The target is a peptidoglycan-binding domain-containing protein from Pseudomonadota, and the chain shown may be only one domain of it. Domains of this family typically recognise the peptidoglycan of bacterial cell walls.

The target chain reads: MALACSRFSSNAQVLAAASNNPPLKQGAQGEGVRVLQLALIDLGFSMPASTGAGGSLPDGIFGSETARVVSDFQRMSGLAADGEAGTETLTQLDRSIAALSEAAAQAEPLPVRK

The binder is a minibinder of 67 residues, with two helices joined by a loop rich in glycine and aspartate. It starts as: NIIEALMALLDIYMYMRRNYRRIRRKKDNGGGDDDDDDFLRRMERVLRRMERIIDRLAEKLLAQLSQ

Here is the predicted structure of the unmutated complex.
């Protein structure tokens, strides 16, 4: 399964997780976890325990908050809500964030006739 | 392409909104999980973000069509 979002397709940990080898789950750490957390934040999920003061950069540590937010995304997307980011979850998240990112880029501020 | 971007996000949004409505209706009928209130509140924030972007795209597309 090809991933459309460039930050997903360029990260070895995420690519491995998309093949369930292994999925990202509680206890995981690294840039792939950070990429996952950033994607969830971009969709609109709040992750204050994983971002520290200021709330701008996630910690790259798959803790209980990340597991809950992954489970929330799975429920919202009609997937089995096990809180682990494997093939189905990452495929759907990739599709969702690719669509959101492209739409946000096309949704530049309303035309201003000055 | 603005039309492709709008259709892709709308597809995601409408599916997620359907799931939101299904869970809300189940809760309103007394058959749902008691923990669903916090989940529904979190989903509302996600859906509102998508709505704002969809609204901006729709306004931009309408402006282009009126030229």
């Amino acid at each position: 399964m090809a991933l459309a979002c460039s930050r997903f397709s360029s990260n070895a940990q995420v690519l491995a997780a998309a093949s369930n080898n292994p999925p990202l789950k509680q206890g995981a750490q690294g840039e792939g976890v950070r990429v996952l957390q950033l994607a969830l934040i971009d969709l609109g999920f709040s992750m204050p325990a994983s971002t520290g003061a200021g709330g701008s950069l996630p910690d790259g540590i798959f803790g209980s908050e990340t597991a809950r937010v992954v489970s929330d995304f799975q429920r919202m997307s009609g997937l089995a809500a096990d809180g682990e980011a494997g093939t189905e979850t990452l495929t759907q998240l990739d599709r969702s964030i690719a669509a959101l990112s492209e739409a946000a880029a096309q949704a530049e501020p309303l035309p201003v006739r000055k | 392409n603005i039309i492709e971007a709008l259709m892709a996000l709308l597809d995601i949004y409408m599916y997620m909104r359907r799931n939101y409505r299904r869970i809300r209706r189940k809760k309103d009928n007394g058959g749902g999980d008691d923990d669903d209130d916090d989940f529904l509140r979190r989903m509302e924030r996600v859906l509102r973000r998508m709505e704002r972007i969809i609204d901006r795209l729709a306004e931009k597309l309408l402006a282009q069509l009126s030229q």

The binder's two helices lie across a mixed surface of the target. One part is formed by Ile41, Asp42 and Leu43 with the loop residues Gly44 to Ser46; a second by the helix carrying Arg68, Asp72, Phe73, Arg75 and Met76; a third by the helix from Gln92 to Gln106, where Leu100, Ala103 and Ala104 offer a nonpolar strip. Charged and greasy groups thus sit side by side. Every structure and every ranking described here is a computed prediction, not a measurement. Each mutant is compared with the incumbent, the best-ranked design up to that point, and replaces it only if it ranks higher.

The first mutant combines three substitutions: tyrosine in place of Asn1, glutamine in place of Ile12 and isoleucine in place of Leu57. In the starting design, Asn1 only grazes the target's Gln106, Ile12 sits against Ser96, and Leu57 covers Ala103, Gln106 and Ala107. The mutant is a poorer predicted binder, and the incumbent stays. Gln12 now hydrogen-bonds to Ser96, Ile57 keeps only Ala103, and Tyr1 finds no lasting partner. The whole pose also shifts, and the binder's Leu9 loses Leu100 and Ala103. The reduced nonpolar contact may explain the result, but the three changes cannot be separated.

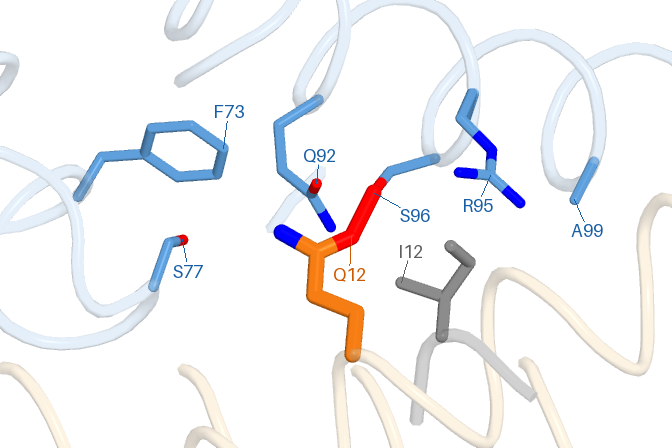
Glutamine in place of Ile12 near the target's Ser96 and Arg95, with the old side chain gray, the new one orange and the target's residues blue. The close-ups each come from a single predicted structure, whose polar contacts are dashed; the discussion ignores those that don't recur across predictions.

The next mutant carries tryptophan in place of Leu9, tryptophan in place of Arg42 and leucine in place of Met43. Leu9 rests on the target's Leu100 and Ala103; Arg42 pairs with Asp72 while lying close to the like-charged Arg68; Met43 covers Met76. The predicted effect is strongly negative, and the incumbent is retained. The model no longer places the binder dependably, so no new contacts can be read. Two bulky tryptophans may be hard to fit here, though which substitution does the damage is unknown.

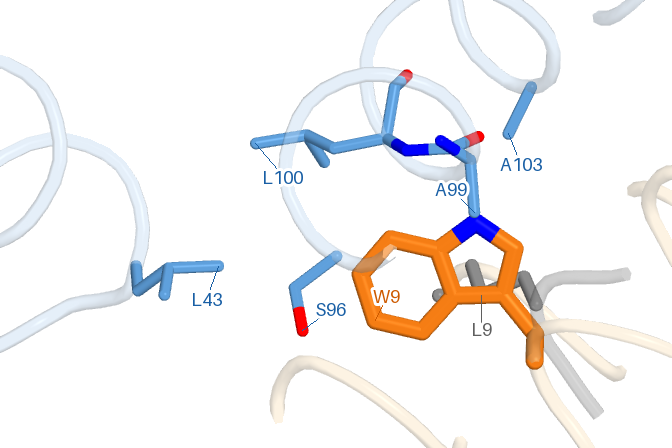
Tryptophan in place of Leu9, with the target's Leu100 and Ala103.

Isoleucine in place of Met16 is tested alone. Met16 reaches both Phe73 and Met76 of the target. The substitution is predicted to be harmless, neither raising nor lowering the ranking, so the incumbent stands. Ile16 keeps Met76 but no longer reaches Phe73. Both side chains are nonpolar, which probably lets one stand in for the other.

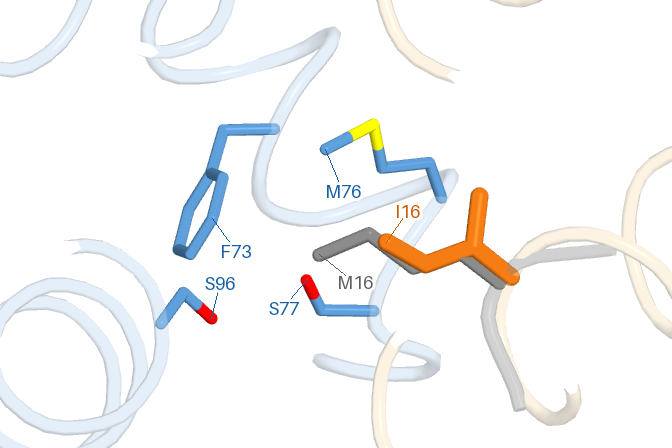
Isoleucine in place of Met16, beside the target's Phe73 and Met76.

Another mutant puts lysine in place of Arg42, tyrosine in place of Ile53 and methionine in place of Glu59. Arg42 bridges to the target's Asp72, Ile53 lies over Leu100, Ala103 and Ala104, and Glu59 has no steady partner. In silico this mutant performs level with the incumbent, which is kept. Lys42 preserves the salt bridge, Tyr53 covers the same three residues, and Met59 remains without a contact. Retained charge at 42 and retained nonpolar cover at 53 plausibly account for the even result.

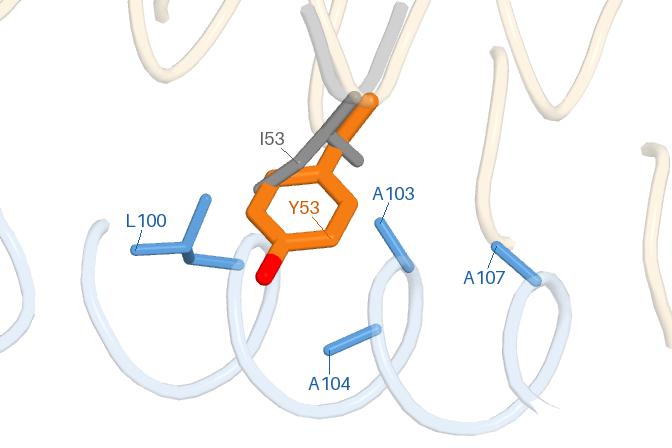
Tyrosine in place of Ile53, over the target's Leu100, Ala103 and Ala104.

Glutamate in place of Asp11 changes only the length of an acidic side chain. Asp11 forms a salt bridge with the target's Arg95. The modelled interface neither improves nor deteriorates, and the incumbent remains. Glu11 makes the same salt bridge, as expected when the negative charge is conserved.

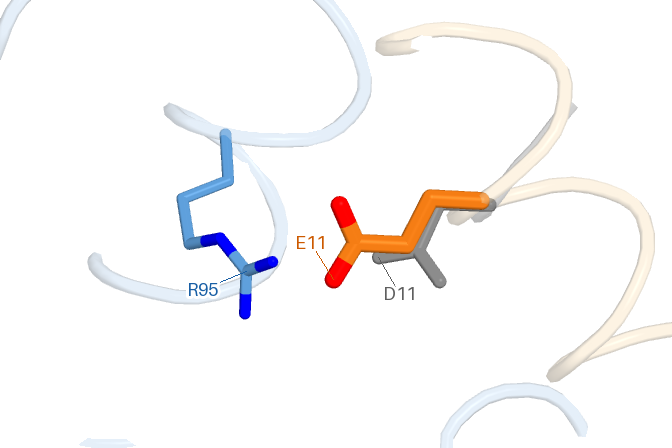
Glutamate in place of Asp11, facing the target's Arg95.

The following mutant joins methionine in place of Leu9, proline in place of Tyr15 and tyrosine in place of Phe39. Leu9 touches the target's Leu100 and Ala103; Tyr15 hydrogen-bonds to the backbone of Ser77; Phe39 lies against Asp72, Arg75 and Met76. Taken together, the substitutions are predicted to be harmless, without gain, and the incumbent is not replaced. Met9 adds Ala99 to its contacts, and Tyr39 adds a hydrogen bond to the backbone of Met76. Pro15 gives up the bond to Ser77, and the binder's Asn19 and Ile53 also lose contacts. Gains and losses may offset one another, but the combination does not show how much each matters.

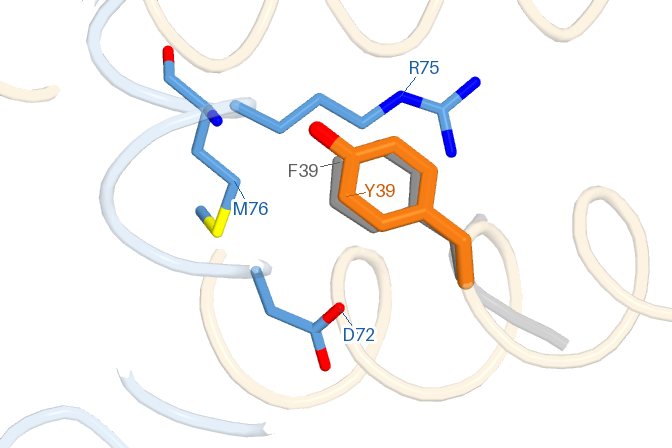
Tyrosine in place of Phe39, near the target's Asp72, Arg75 and Met76.

Lysine in place of Asp36, isoleucine in place of Val46 and lysine in place of Arg56 are made together. Asp36 forms a salt bridge with the target's Arg75, Val46 fills in against Gly44, Phe45 and Met76, and Arg56 lies on Ala107. This mutant is neither a better nor a poorer predicted binder, and the incumbent carries on. Lys36 loses the salt bridge, as its positive charge must, while Ile46 and Lys56 keep every contact of their predecessors. The Asp36 bridge therefore seems to contribute little, at least in this combination.

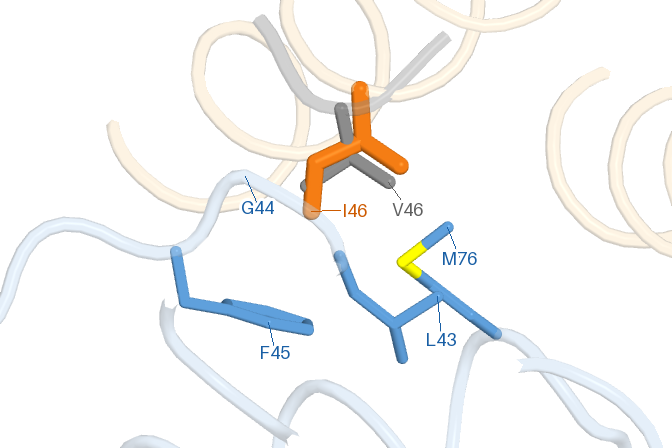
Isoleucine in place of Val46, against the target's Gly44, Phe45 and Met76.

Two tryptophans return in a mutant with tryptophan in place of Phe39, isoleucine in place of Arg42 and tryptophan in place of Ile53. Phe39 covers the target's Asp72, Arg75 and Met76, Arg42 holds Asp72, and Ile53 covers Leu100, Ala103 and Ala104. The mutant underperforms in silico, and the incumbent keeps its place. Yet contacts are gained: Trp39 hydrogen-bonds to the backbone of Asp72, and Trp53 extends to Ala107. Ile42 turns to Phe45 and abandons the salt bridge. More contact does not mean a higher ranking here; the lost charge pairing or the added bulk may be to blame.

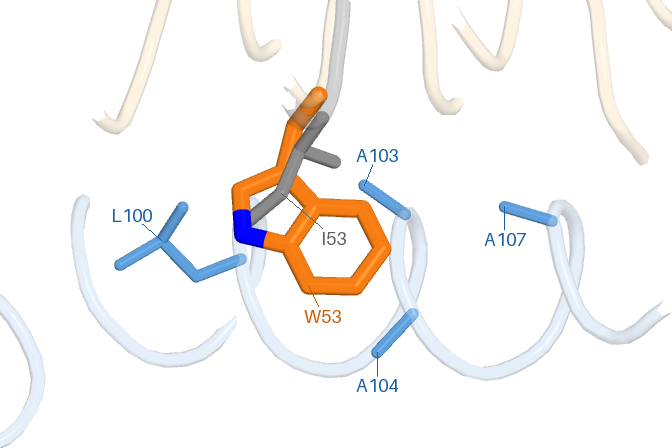
Tryptophan in place of Ile53, with the target's Leu100, Ala103, Ala104 and Ala107.

Arginine in place of Lys60 is a single substitution at the far end of the second helix. Lys60 hydrogen-bonds to the backbone of the target's Gln106. The predicted effect is neutral, so the incumbent holds. Arg60 bonds to the backbone of Gln106, Ala107 and Glu108 and also lies on Ala107. These extra contacts bring no visible benefit, and the contacts themselves do not say why.

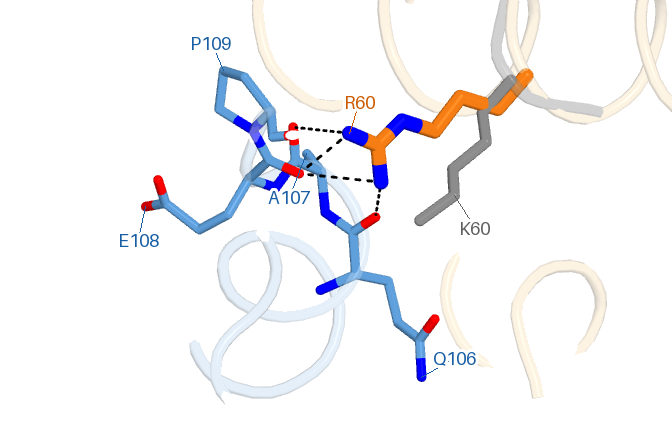
Arginine in place of Lys60, near the target's Gln106, Ala107 and Glu108.

A further mutant has phenylalanine in place of Asn1, glutamine in place of Phe39 and methionine in place of Arg42. Asn1 just brushes the target's Gln106, Phe39 covers Asp72, Arg75 and Met76, and Arg42 pairs with Asp72. Overall the predicted binding is unchanged, and the incumbent stays. Phe1 still only brushes Gln106, Gln39 contacts Asp72 and hydrogen-bonds to Arg75, and Met42 moves to Phe45. The binder's Asp36 loses Arg75, while Ile23, Met43 and Val46 each gain a contact. This redistribution may be why the losses at 39 and 42 go unpunished.

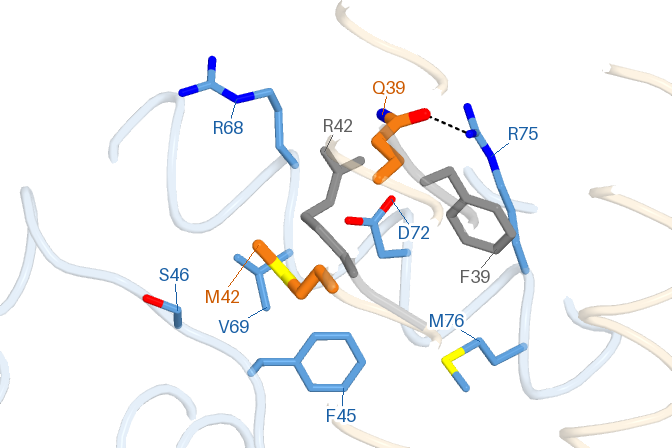
Glutamine in place of Phe39 and methionine in place of Arg42, around the target's Phe45, Asp72 and Arg75.

Methionine in place of Phe39 now stands alone, against the same contacts with the target's Asp72, Arg75 and Met76. The mutant is a better predicted binder and becomes the new incumbent. Met39 itself touches only Arg75, and the binder's Asp36 loses its salt bridge with that residue. In exchange, the binder's Met43 reaches Arg75, Leu47 reaches Met76, and Met50 reaches Leu43. A flexible, unbranched side chain probably lets the neighbouring residues settle closer to the target.

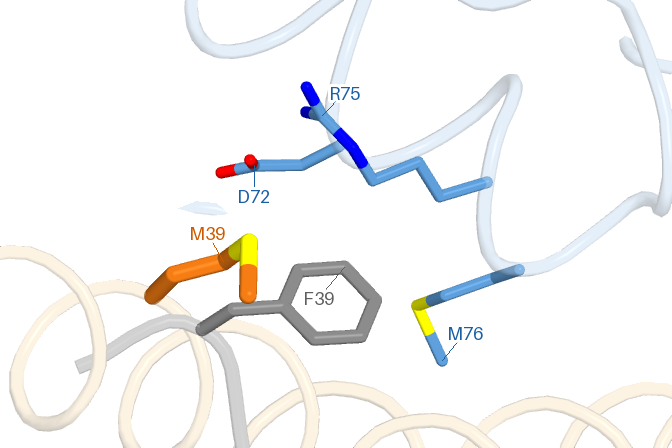
Methionine in place of Phe39, near the target's Asp72, Arg75 and Met76.

On this new background come glycine in place of Ala8, alanine in place of Lys27 and lysine in place of Arg49. Ala8 grazes the target's Ala99, Lys27 has no steady contact, and Arg49 hydrogen-bonds to the backbone of Asp42. The mutant outperforms the incumbent in silico and replaces it. Nevertheless, the listed contacts are the same: Gly8 grazes Ala99, Ala27 touches nothing, and Lys49 keeps the bond to Asp42. The contacts leave the improvement unexplained, and no one substitution can claim it.

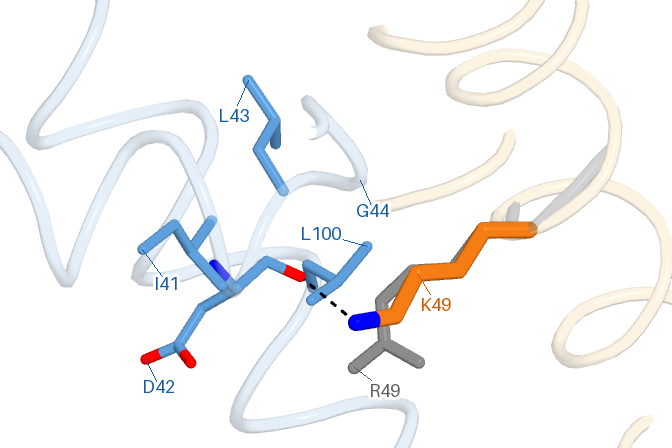
Lysine in place of Arg49, near the target's Asp42.

Serine in place of Asn1 is tried by itself, where Asn1 makes only marginal contact with the target's Gln106. It is predicted to be harmless, and the incumbent is unaltered. Ser1 makes the same marginal contact, so one small polar residue likely replaces another at little cost.

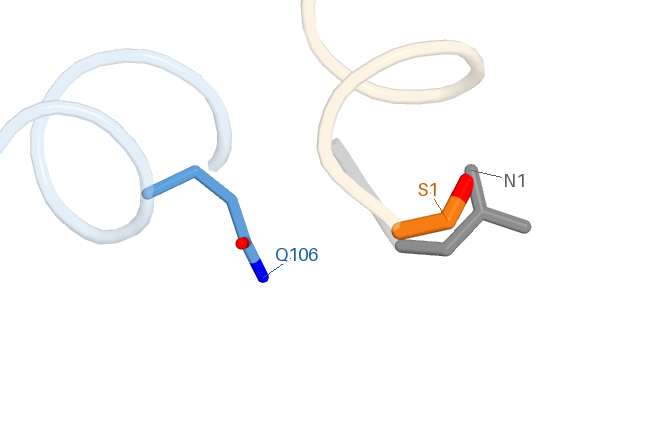
Serine in place of Asn1, beside the target's Gln106.

Valine in place of Ile2 shortens a nonpolar side chain that also only skims the target's Gln106. The modelled interface holds steady, and the incumbent is kept. Val2 skims Gln106 just as before; a slightly smaller side chain matters little where contact is so slight.

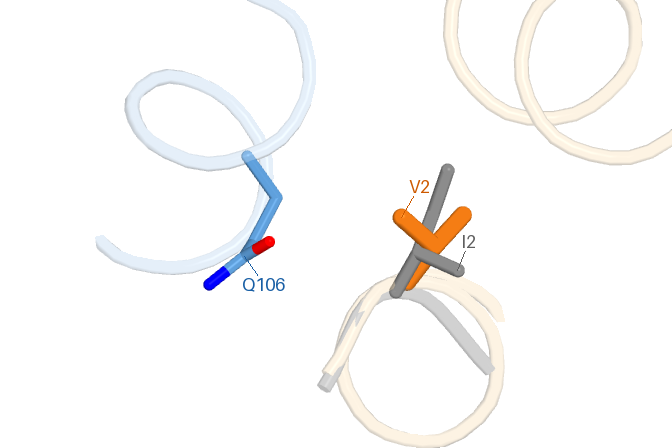
Valine in place of Ile2, beside the target's Gln106.

Serine in place of Glu4 removes a negative charge from a position with no steady target contact. The predicted effect is nil, and the incumbent continues. Ser4 has no steady contact either, which fits the lack of response.

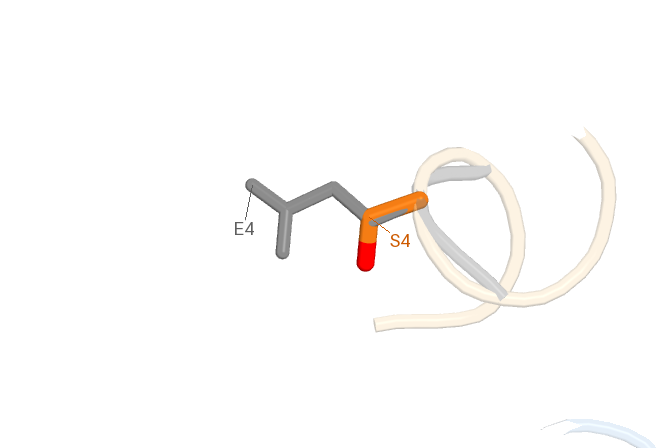
Serine in place of Glu4, with no target residue close enough to be drawn.

Isoleucine in place of Met43 tests a residue that, in the present incumbent, covers the target's Asp72, Arg75 and Met76. In silico the two designs are on a par, so the incumbent is not displaced. Ile43 retains only Met76, while the binder's Val46 gains Leu43. The surviving nonpolar contact, with that small gain, may be enough.

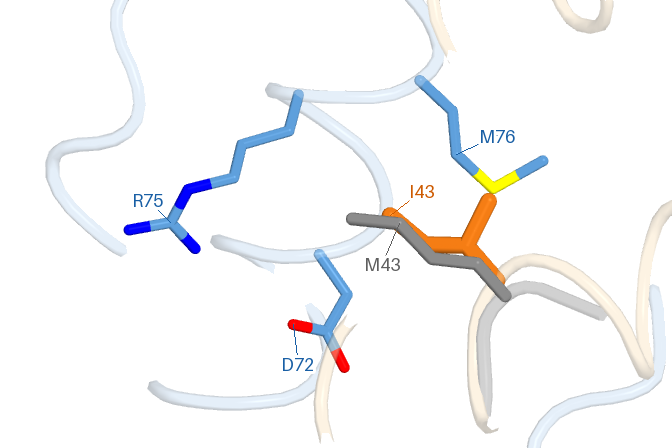
Isoleucine in place of Met43, near the target's Asp72, Arg75 and Met76.

Leucine in place of Ile2 rearranges a side chain of equal size beside the target's Gln106. This substitution, too, is predicted to be harmless without being helpful, and the incumbent stands. Leu2 makes firmer contact with Gln106, but a nonpolar group probably gains little from a polar partner.

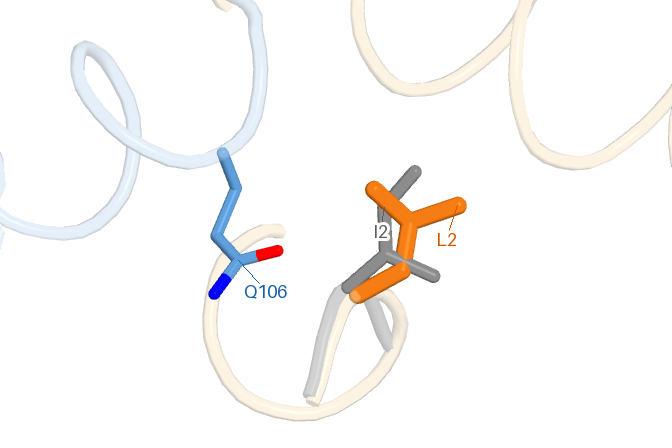
Leucine in place of Ile2, beside the target's Gln106.

Histidine in place of Asn1, leucine in place of Ile2 and serine in place of Ile53 are combined. Asn1 and Ile2 skim the target's Gln106, whereas Ile53 covers Leu100, Ala103 and Ala104. The mutant is a poorer predicted binder, and the incumbent survives. His1 and Leu2 stay at the margin, and Ser53 only grazes Leu100 and Ala103. Since Leu2 is harmless alone, the small polar Ser53 is the likelier cause, although His1 is never isolated.

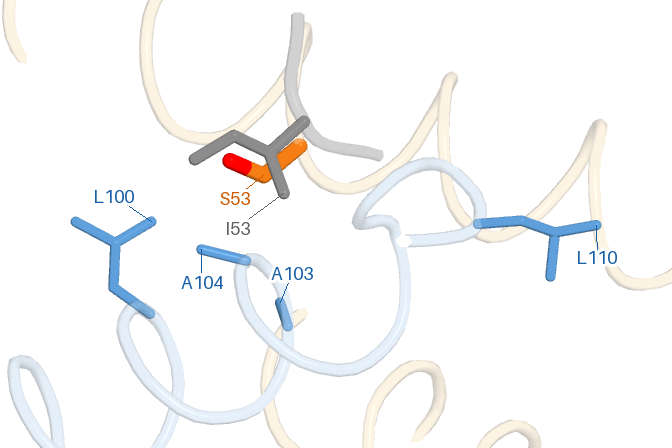
Serine in place of Ile53, near the target's Leu100, Ala103 and Ala104.

The overall best design is therefore the incumbent carrying Met39, Gly8, Ala27 and Lys49, which is predicted to be a far better binder than the starting design: NIIEALMGLLDIYMYMRRNYRRIRRKADNGGGDDDDDDMLRRMERVLRKMERIIDRLAEKLLAQLSQ

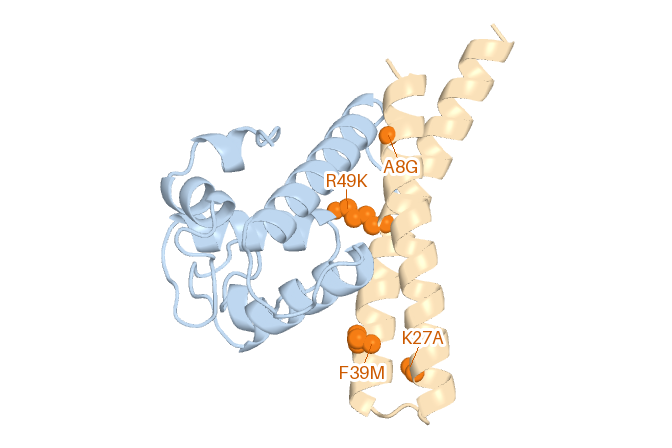
The whole final complex, target pale blue and binder pale orange, with the side chains that differ from the start as orange spheres.

What the predictions favor for this target is, first, a nonpolar seam along both binder helices. Leu9, Ile53 and Leu57 cover the target's Leu100 and Ala103 region, while Met16, Met43 and Val46 gather around Met76. Medium-sized nonpolar side chains suit these positions, and several exchanges among them are neutral. At 53 tyrosine is also tolerated, but the mutants with tryptophan or serine there rank lower, each alongside other substitutions. Tryptophan at 9 likewise appears only in a failing combination, so caution is better founded than a ban.

Position 39 gives the clearest lesson: methionine, tested alone, is favored over phenylalanine beside Arg75, whereas tyrosine and glutamine give no gain and tryptophan appears in a poorer mutant. Polar side chains serve best at the rim. An acid at 11 answers Arg95, and lysine or arginine at 49 and 60 bonds to the target's backbone. A positive charge at 42 meets Asp72, yet methionine is tolerated there in combination, so that bridge is useful rather than proven essential. The Asp36 bridge to Arg75 looks dispensable. Positions 1, 2 and 4 offer little leverage through small changes. The predictions advise against judging a substitution by its number of contacts alone, and against spending effort at the margins before the nonpolar seam is secure.